# Side chains at an antibody's interface with a DUF3024 protein

The target is a DUF3024 domain-containing protein from Paenibacillaceae. Its site comprises the loop at the C-terminal end of the sequence, together with neighbouring strands, helices and loops.

Target sequence: MSYFVLDQFTKKEVRSLPLDAFTKRRIEKIMEAYIESKVPENIRIQIRMNYKIRGNNVTLIEERPAFRSDHWVQHDIAQFRLEDTKWKVYWRDSKNKWHFVDDIIPSDDFEKQLEIVDNDNRGLFWG

Starting antibody Fv: VH: QITLKESGPTLVKPTQTLTLTCTFSGFSLNLYNARASWIRQPPGKALEWLASINRFDKKRYNPSLKSRLTVTKDTSKNQVVLTMTNMDPVDTATYYCARMFRAYLDYWGQGTLVTVSS VL: DIQMTQSPSSLSTSVGDRVTITCRASQDIFKYLAWYQQKPGKAPKLLIYDASKLQSGVASRFSGSGSGTDFTFTISSLQPEDVATYFCQQNRNFPRTFGQGTKLEIK

Co-folded model of the target and the binder:
Amino acid sequence: MSYFVLDQFTKKEVRSLPLDAFTKRRIEKIMEAYIESKVPENIRIQIRMNYKIRGNNVTLIEERPAFRSDHWVQHDIAQFRLEDTKWKVYWRDSKNKWHFVDDIIPSDDFEKQLEIVDNDNRGLFWG
Amino acid sequence: QITLKESGPTLVKPTQTLTLTCTFSGFSLNLYNARASWIRQPPGKALEWLASINRFDKKRYNPSLKSRLTVTKDTSKNQVVLTMTNMDPVDTATYYCARMFRAYLDYWGQGTLVTVSS
Amino acid sequence: DIQMTQSPSSLSTSVGDRVTITCRASQDIFKYLAWYQQKPGKAPKLLIYDASKLQSGVASRFSGSGSGTDFTFTISSLQPEDVATYFCQQNRNFPRTFGQGTKLEIK
């Protein structure tokens, strides 16, 4: 590749590149196992966990029944963004804005980042 | 308005097990809404964090006391319960429960003084 | 464990004076620090969280600043009802740890 093509490609394409199929399948297996273990069967009538993958973003989602309704409402708990070859963890505030969690060091180890979110030392994600 | 109240014995003998109950009022507790910590303060000394329980029933303990502590919740009674085994006179303190807001303690109970005397 | 060190341990000053209390963490806690007020015979009350954010219902004369390891709590104009012991607390890591407290009195 020419020097010009690589320069433009590295600045924009790294952030926007979708996950390769092998990595995506691995993350799907990790998230499915996590969700199954996170919500004990005895509380699943009150709370559900879900996830979605869009591009290089993995979003962890909590669902709860809406007040006086059969409808379930979704709340985005955390988002793992692959930026500059590392997974950064984001948190969504009550005004629906995403914030980088500055005390979670970016890492190429997705499972490590998920474990940090699960442990939730500051009570940011789960209380 | 949220209030918390500690209840349990005020006098225990060494080696006995202490059980303290924290009752929430003004807001309903259930398994996924209960988030509480237990803290103690020996007379004239600093606060010491003992245990926490989050809305997914994840329990955390002060490592120096972990073998002696158990925290549980009973959402049907809006209660969080602390059990501490093998009490000793050095455990004499005021015991507080508090509601967690991102691990900060935004509402505290009045506290209950527990005296351990030989 | 992260140790929290407060200074001064006690302070005596006059109504209307500016009060400054410091808290130092033994390692980087970013902004993850709270300040509590404990009046004699009472439970602590949360005043400030995340180093600088004022809890709802707390008077604006109270403020906090800092990040990393060095934090400051300020009362801009001391009032008689501010006689209390003030504690910092870190929530960056387990176990949660508190400063030893600063006893504030009126001259």

All structures and outcomes here are computed rather than measured, so real binding may differ. Numbering is sequential along each chain. Binder residues carry a VH or VL label, and unlabelled residues belong to the target. Each variant is made from, and compared with, the best design so far, called the parent.

## VL R96T

VL Arg96, in CDR-L3, hydrogen-bonds to the backbone of target Asn121. Does a threonine here lose or gain affinity? It gains predicted affinity, and this variant becomes the parent.

The threonine has no steady target contact. Elsewhere, VH Tyr32 trades Gln46 for Glu62 and Arg64, and the VH Asn30 backbone bonds to Arg64. The shorter side chain may let the antibody settle differently, to the benefit of CDR-H1.

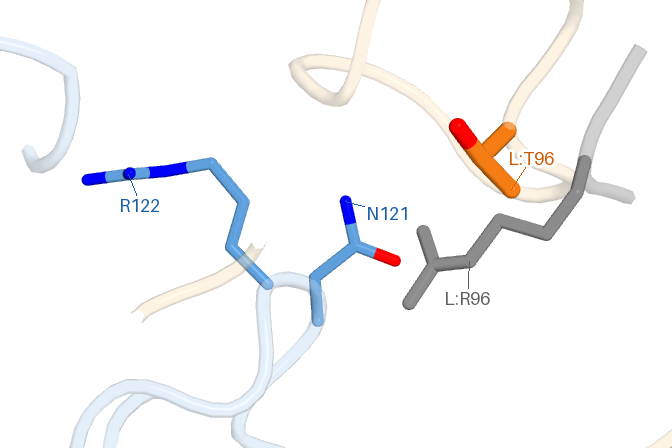
VL R96T beside target Asn121 and Arg122, with the old side chain gray, the new one orange and target residues blue. The close-ups each come from a single predicted structure, whose polar contacts are dashed; the description keeps to bonds found in a majority of the models.

## VH Y32L + VH F56R + VL N93R

VH Tyr32, in CDR-H1, lies against Glu62, Arg64, His75 and Ile77. VH Phe56, in CDR-H2, meets Lys38, Pro40, Ile43, Ile47 and Trp126, while VL Asn93, in CDR-L3, grazes Asn121. What happens to binding when all three change? It is predicted to stay about level, and the parent is kept.

The leucine only brushes Trp126, and VL Arg93 finds no steady partner. VH Arg56 retains Trp126 and forms a salt bridge with Asp118, though it sits near the positive Lys38. New contacts, including those of VH Leu31 with Arg64 and Val73, may offset the lost aromatic packing.

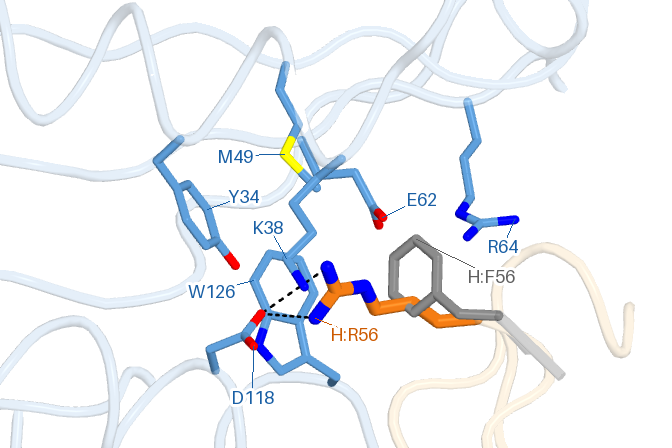
VH F56R among target residues including Lys38, Met49, Asp118 and Trp126.

## VH A34V

VH Ala34, in CDR-H1, lightly touches Trp126 and Gly127. Briefly, what does valine do for binding? It improves predicted binding, and the substitution is carried forward.

Valine itself only skims Gly127, but VH Phe56 gains contact with Met49, while VH Arg60 loses a bond to Asn121. The benefit is probably indirect, with the larger, branched side chain perhaps steadying the binding loops.

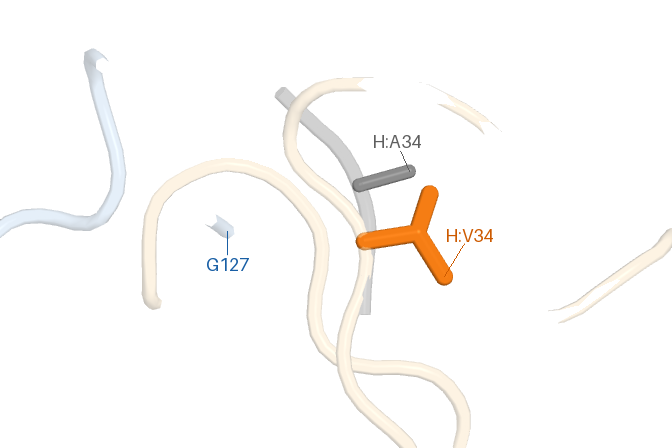
VH A34V next to target Gly127.

## VH N33S + VH R60N + VL F94N

VH Asn33, in CDR-H1, brushes the target's terminal loop. VH Arg60, in CDR-H2, bonds to the Asn119 backbone, and VL Phe94, in CDR-L3, grazes Asn121. Is this variant worse at binding than the parent? Yes, it is predicted to be worse, and it is set aside.

The serine bonds to the Leu124 backbone and VL Asn94 to Asn121. However, VH Asn60 has no steady contact, VH Arg55 loses its bond to Phe125, and VH Phe56 leaves Pro40 and Met49. The new hydrogen bonds apparently fail to repay these losses, though no single substitution can be blamed.

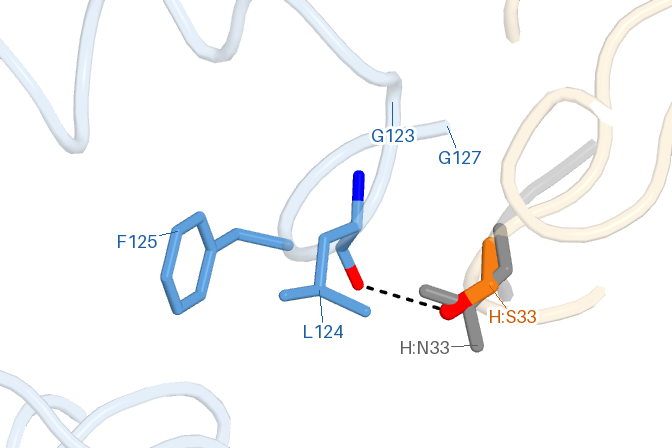
VH N33S with target Gly123, Leu124, Phe125 and Gly127.

## VH R102S

VH Arg102, in CDR-H3, rests against Trp91 and Leu124. Is the serine variant a weaker or stronger partner? Weaker, the prediction suggests, so the parent stays.

Serine scarcely reaches either residue, and VH Arg55 and VH Phe56 also shed contacts. Arginine offers a long packing surface as well as a charge, and that reach probably suits this hydrophobic patch.

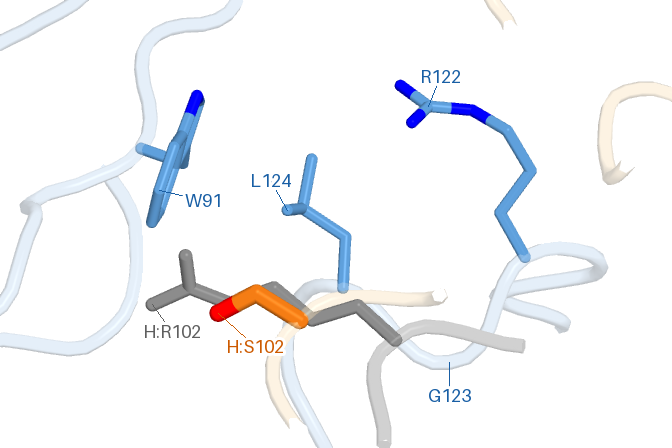
VH R102S with target Trp91, Arg122, Gly123 and Leu124.

## VH Y32K

VH Tyr32 spans Glu62, Arg64, His75 and Ile77 and hydrogen-bonds to Arg64. Does lysine make a better or a worse binder? Neither: predicted binding stays comparable, and tyrosine is retained.

Lysine keeps only the contact with Ile77. Despite its many neighbours, the aromatic ring seems dispensable, as the earlier leucine variant also suggests.

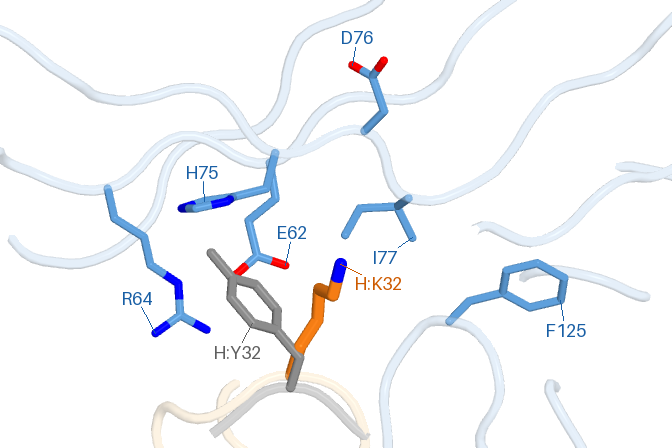
VH Y32K among target residues including Glu62, Arg64, His75 and Ile77.

## VH N33G + VH A103G + VL T96R

VH Asn33 skims the terminal loop, VH Ala103 in CDR-H3 sits against Arg122, and VL Thr96 has no steady contact. With two glycines and the original arginine, does the variant lose or gain affinity? It gains modelled affinity and becomes the parent.

The glycines touch the target only lightly, while VL Arg96 again bonds to the Asn121 backbone. Further hydrogen bonds link VH Arg60 to Asn119, VH Arg102 to the Leu124 backbone and VL Asn91 to the Arg122 backbone. Removing two side chains may let the target loop nestle closer, but the credit belongs to the set.

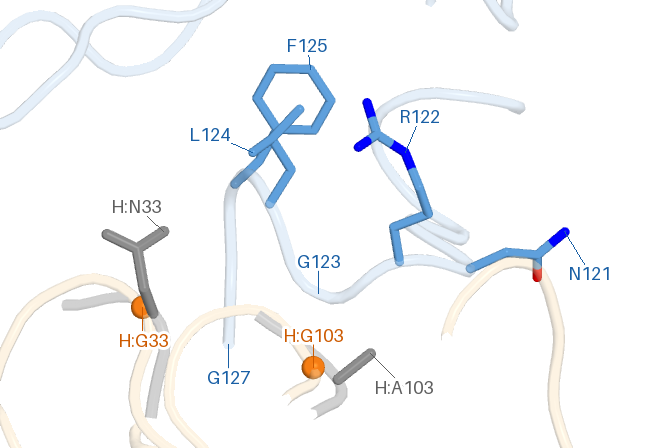
VH N33G + VH A103G along target Asn121 to Phe125 and Gly127.

## VH L31I

VH Leu31, in CDR-H1, makes glancing contact with Arg64. What happens to binding with isoleucine here? It is expected to stay about level, and the parent is unchanged.

Isoleucine touches Arg64 just as faintly. Swapping similar hydrophobic side chains probably matters little at so peripheral a position.

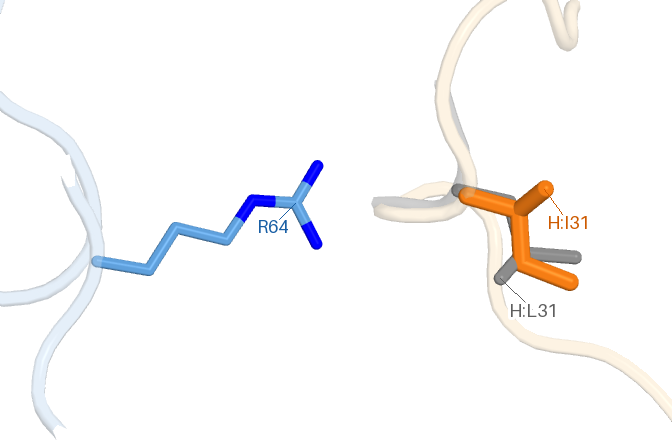
VH L31I beside target Arg64.

## VL R96N

The restored VL Arg96 bonds to the Asn121 backbone. In brief, how does asparagine affect binding? It has no clear predicted effect, so arginine stays.

Asparagine makes no steady contact, VH Arg60 loses a bond to Asn119, and VL Phe94 loses its packing with Asn121. Together with the threonine result, this suggests that the arginine's bond is optional. The contacts do not settle why only threonine helps, and the two substitutions have different parents.

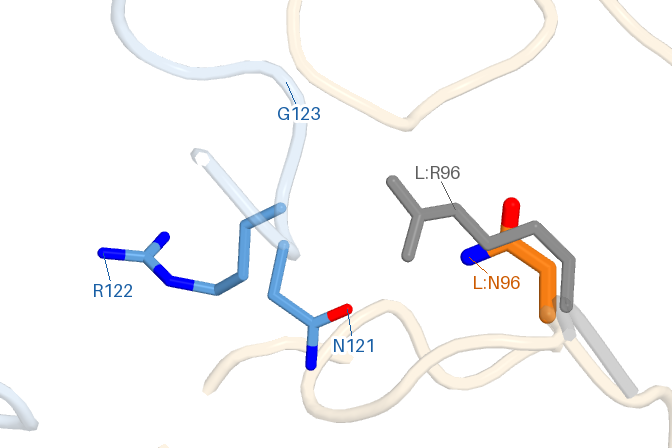
VL R96N with target Asn121, Arg122 and Gly123.

## VH Y32W + VH N54M + VL N91L

VH Tyr32 covers the patch around Arg64. VH Asn54, in CDR-H2, bonds to the Trp126 backbone, and VL Asn91, in CDR-L3, to that of Arg122. Does this variant bind worse than the parent? Yes, far worse in the prediction, and it is dropped.

The pose shifts, with tryptophan lying on Ile47 and VH Asn30 losing its bonds to Gln46 and Arg64. Methionine and leucine make only faint contacts, and neither can reproduce an amide's backbone bond. Lost polar anchors and added bulk may both contribute, but their effects cannot be separated.

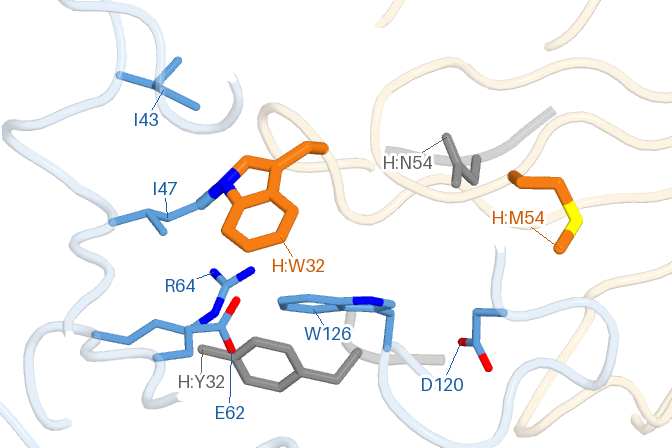
VH Y32W + VH N54M, with the old binder laid onto the new pose, near target Ile47, Arg64, Asp120 and Trp126.

## VH R55K + VH F56K + VH R102G

VH Arg55, in CDR-H2, forms a salt bridge with Glu62, rests on Ile47 and Trp126, and bonds to the Phe125 and Trp126 backbones. VH Phe56 occupies the largely hydrophobic patch around Ile47, and VH Arg102 holds Trp91 and Leu124. Is the variant a weaker or stronger partner? Far weaker, by prediction, and the parent stands.

No reliable bound arrangement emerges, so new contacts cannot be described. Replacing three well-connected side chains at once probably removes too much of the interface.

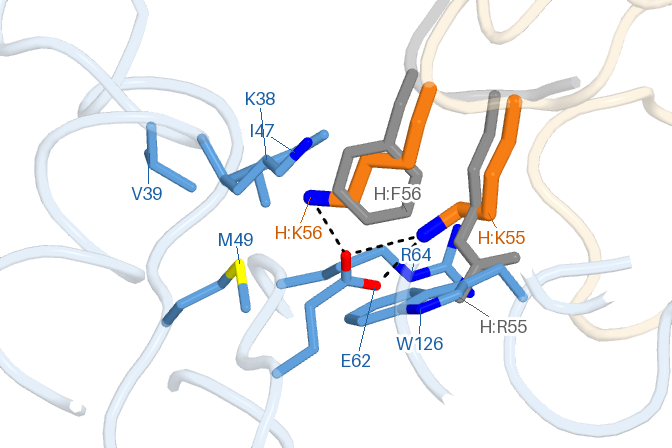
VH R55K + VH F56K with target residues including Lys38, Ile47, Glu62 and Trp126.

## VH R55Y + VH R60N + VH R102K

VH Arg55 links Glu62 to the terminal loop, VH Arg60 bonds to Asn119, and VH Arg102 engages Trp91 and Leu124. Does replacing these arginines give a better or a worse binder? A far worse one is predicted, so all three stay.

Tyrosine packs broadly and hydrogen-bonds to Glu62, but lacks the salt bridge and backbone bonds. Asparagine loses Asn119, and lysine keeps only Trp91. A looser hold along the target loop is the likely combined cause.

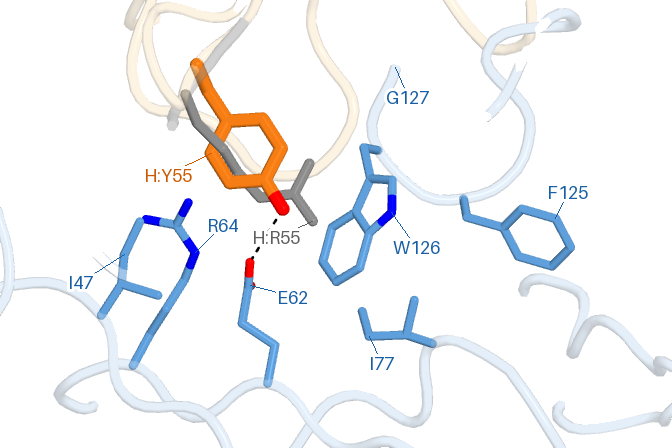
VH R55Y with target residues including Ile47, Glu62, Arg64 and Trp126.

## VH L31D + VH R55Y + VH R102K

VH Leu31 grazes Arg64, VH Arg55 bonds to Glu62, Phe125 and Trp126, and VH Arg102 lies on Trp91 and Leu124. Does this combination lose or gain affinity? It loses computed affinity and is not kept.

Aspartate merely brushes Arg64. Tyrosine again bonds to Glu62 without arginine's backbone bonds, while lysine this time holds Leu124 rather than Trp91. The loss is milder than in the previous variant, possibly helped by keeping VH Arg60, though the aspartate also differs.

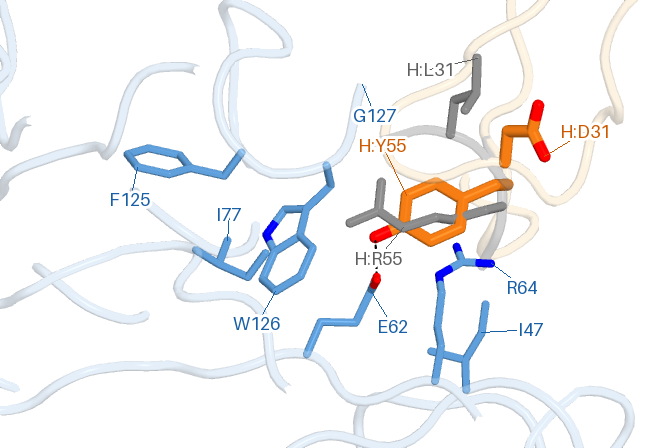
VH R55Y + VH L31D near target Ile47, Glu62, Arg64 and Trp126.

## VH R55Y

VH Arg55 pairs with Glu62 and bonds to the Phe125 and Trp126 backbones, despite lying near the positive Arg64. What happens to binding with tyrosine as the only substitution? It is predicted to deteriorate sharply, and arginine is retained.

Tyrosine touches Glu62 and Trp126 and hydrogen-bonds to Glu62. Its neutral hydroxyl apparently cannot replace a charged group that donates several hydrogen bonds at once. This substitution is enough for a large loss, and the contacts do not clearly explain why the preceding combination suffers less.

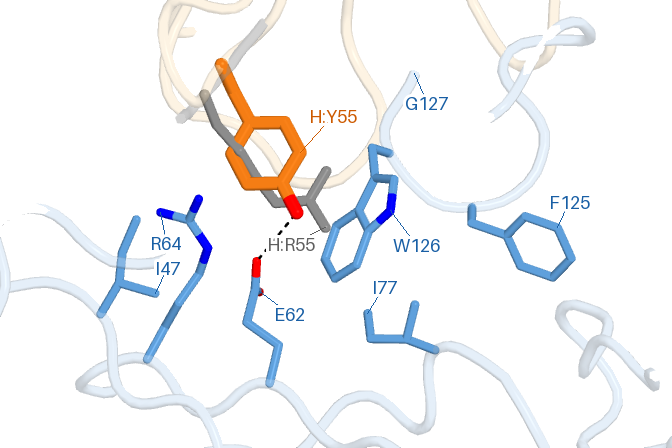
VH R55Y with target residues including Glu62, Phe125, Trp126 and Gly127.

## VL F30N

VL Phe30, in CDR-L1, lies against target Asp102 and Asp103. Briefly, what does asparagine do for binding? Little or nothing, according to the prediction, and the parent stays.

Asparagine only grazes both aspartates, and VL Arg92 loses its packing with Asp103. A hydrophobic ring probably gains little from this acidic patch, making its removal cheap.

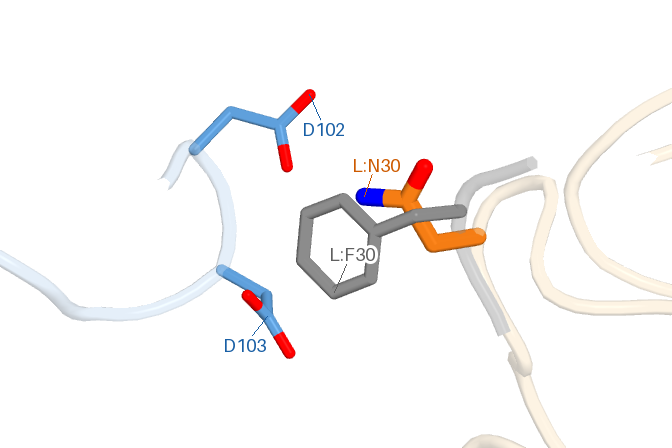
VL F30N beside target Asp102 and Asp103.

## VL F30Y

Tyrosine adds a hydroxyl to the VL Phe30 ring that rests on those aspartates. Is this variant worse at binding than the parent? No, it is predicted to be about equivalent, and phenylalanine remains.

Tyrosine keeps the packing and hydrogen-bonds to Asp102, while VL Tyr32 gains a bond to Asp103. Such bonds may simply replace those the aspartates would make with water.

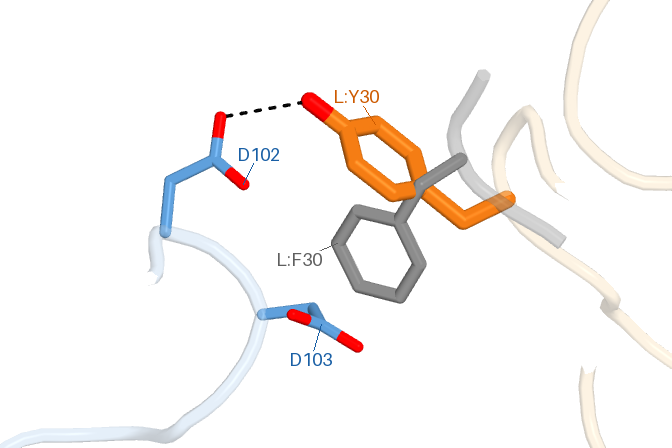
VL F30Y beside target Asp102 and Asp103.

## VH Y32D

VH Tyr32 contacts both the negative Glu62 and the positive Arg64, along with His75 and Ile77. Is the aspartate variant a weaker or stronger partner? Weaker, as modelled, so it is set aside.

Aspartate forms a salt bridge with Arg64 but sits close to Glu62, and VH Arg55 loses its packing with Trp126. Since lysine is tolerated here, charge repulsion is a likelier cause than loss of the ring alone.

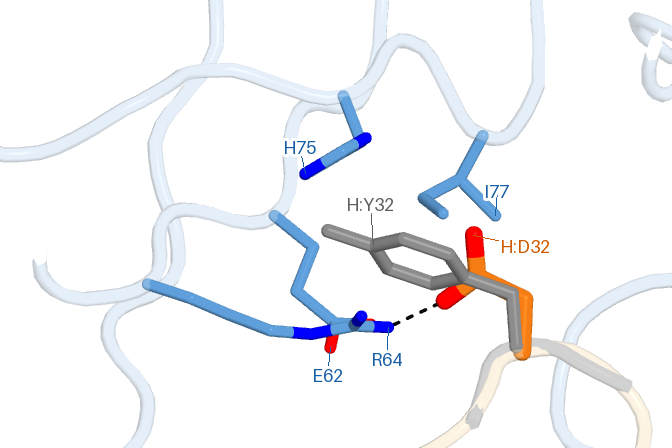
VH Y32D with target Glu62, Arg64, His75 and Ile77.

## The resulting design and the target's preferences

The best design is the start with VH N33G + VH A34V + VH A103G, VL position 96 having returned to arginine. It is predicted to bind far better than the start, with a confidently modelled interface.

Final sequence: VH: QITLKESGPTLVKPTQTLTLTCTFSGFSLNLYGVRASWIRQPPGKALEWLASINRFDKKRYNPSLKSRLTVTKDTSKNQVVLTMTNMDPVDTATYYCARMFRGYLDYWGQGTLVTVSS VL: DIQMTQSPSSLSTSVGDRVTITCRASQDIFKYLAWYQQKPGKAPKLLIYDASKLQSGVASRFSGSGSGTDFTFTISSLQPEDVATYFCQQNRNFPRTFGQGTKLEIK

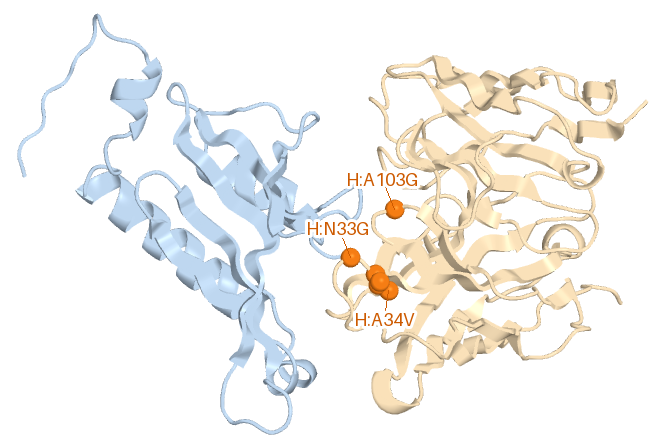
The whole final complex, with the target pale blue, the binder pale orange and side chains that differ from the start as orange spheres.

The predictions favor a binder that hydrogen-bonds along the target's backbone from Asn119 to Gly127. The clearest preferences are arginine at VH 55, which also pairs with Glu62, and a long side chain at VH 102, where arginine reaches Trp91 and Leu124. VH Arg35, VH Asn54, VH Arg60 and VL Asn91 extend this network, though none is tested alone. Valine is favored at VH 34, as are glycines at VH 33 and VH 103 within their combination.

VH Phe56 covers the hydrophobic patch, although arginine is tolerated there in one combination. VH 31, VL 30 and VL 96 allow some variation, and VH 32 accepts tyrosine or lysine. The predictions argue against aspartate at VH 32, tyrosine at VH 55, a very short side chain at VH 102, and giving up several backbone-bonding residues together.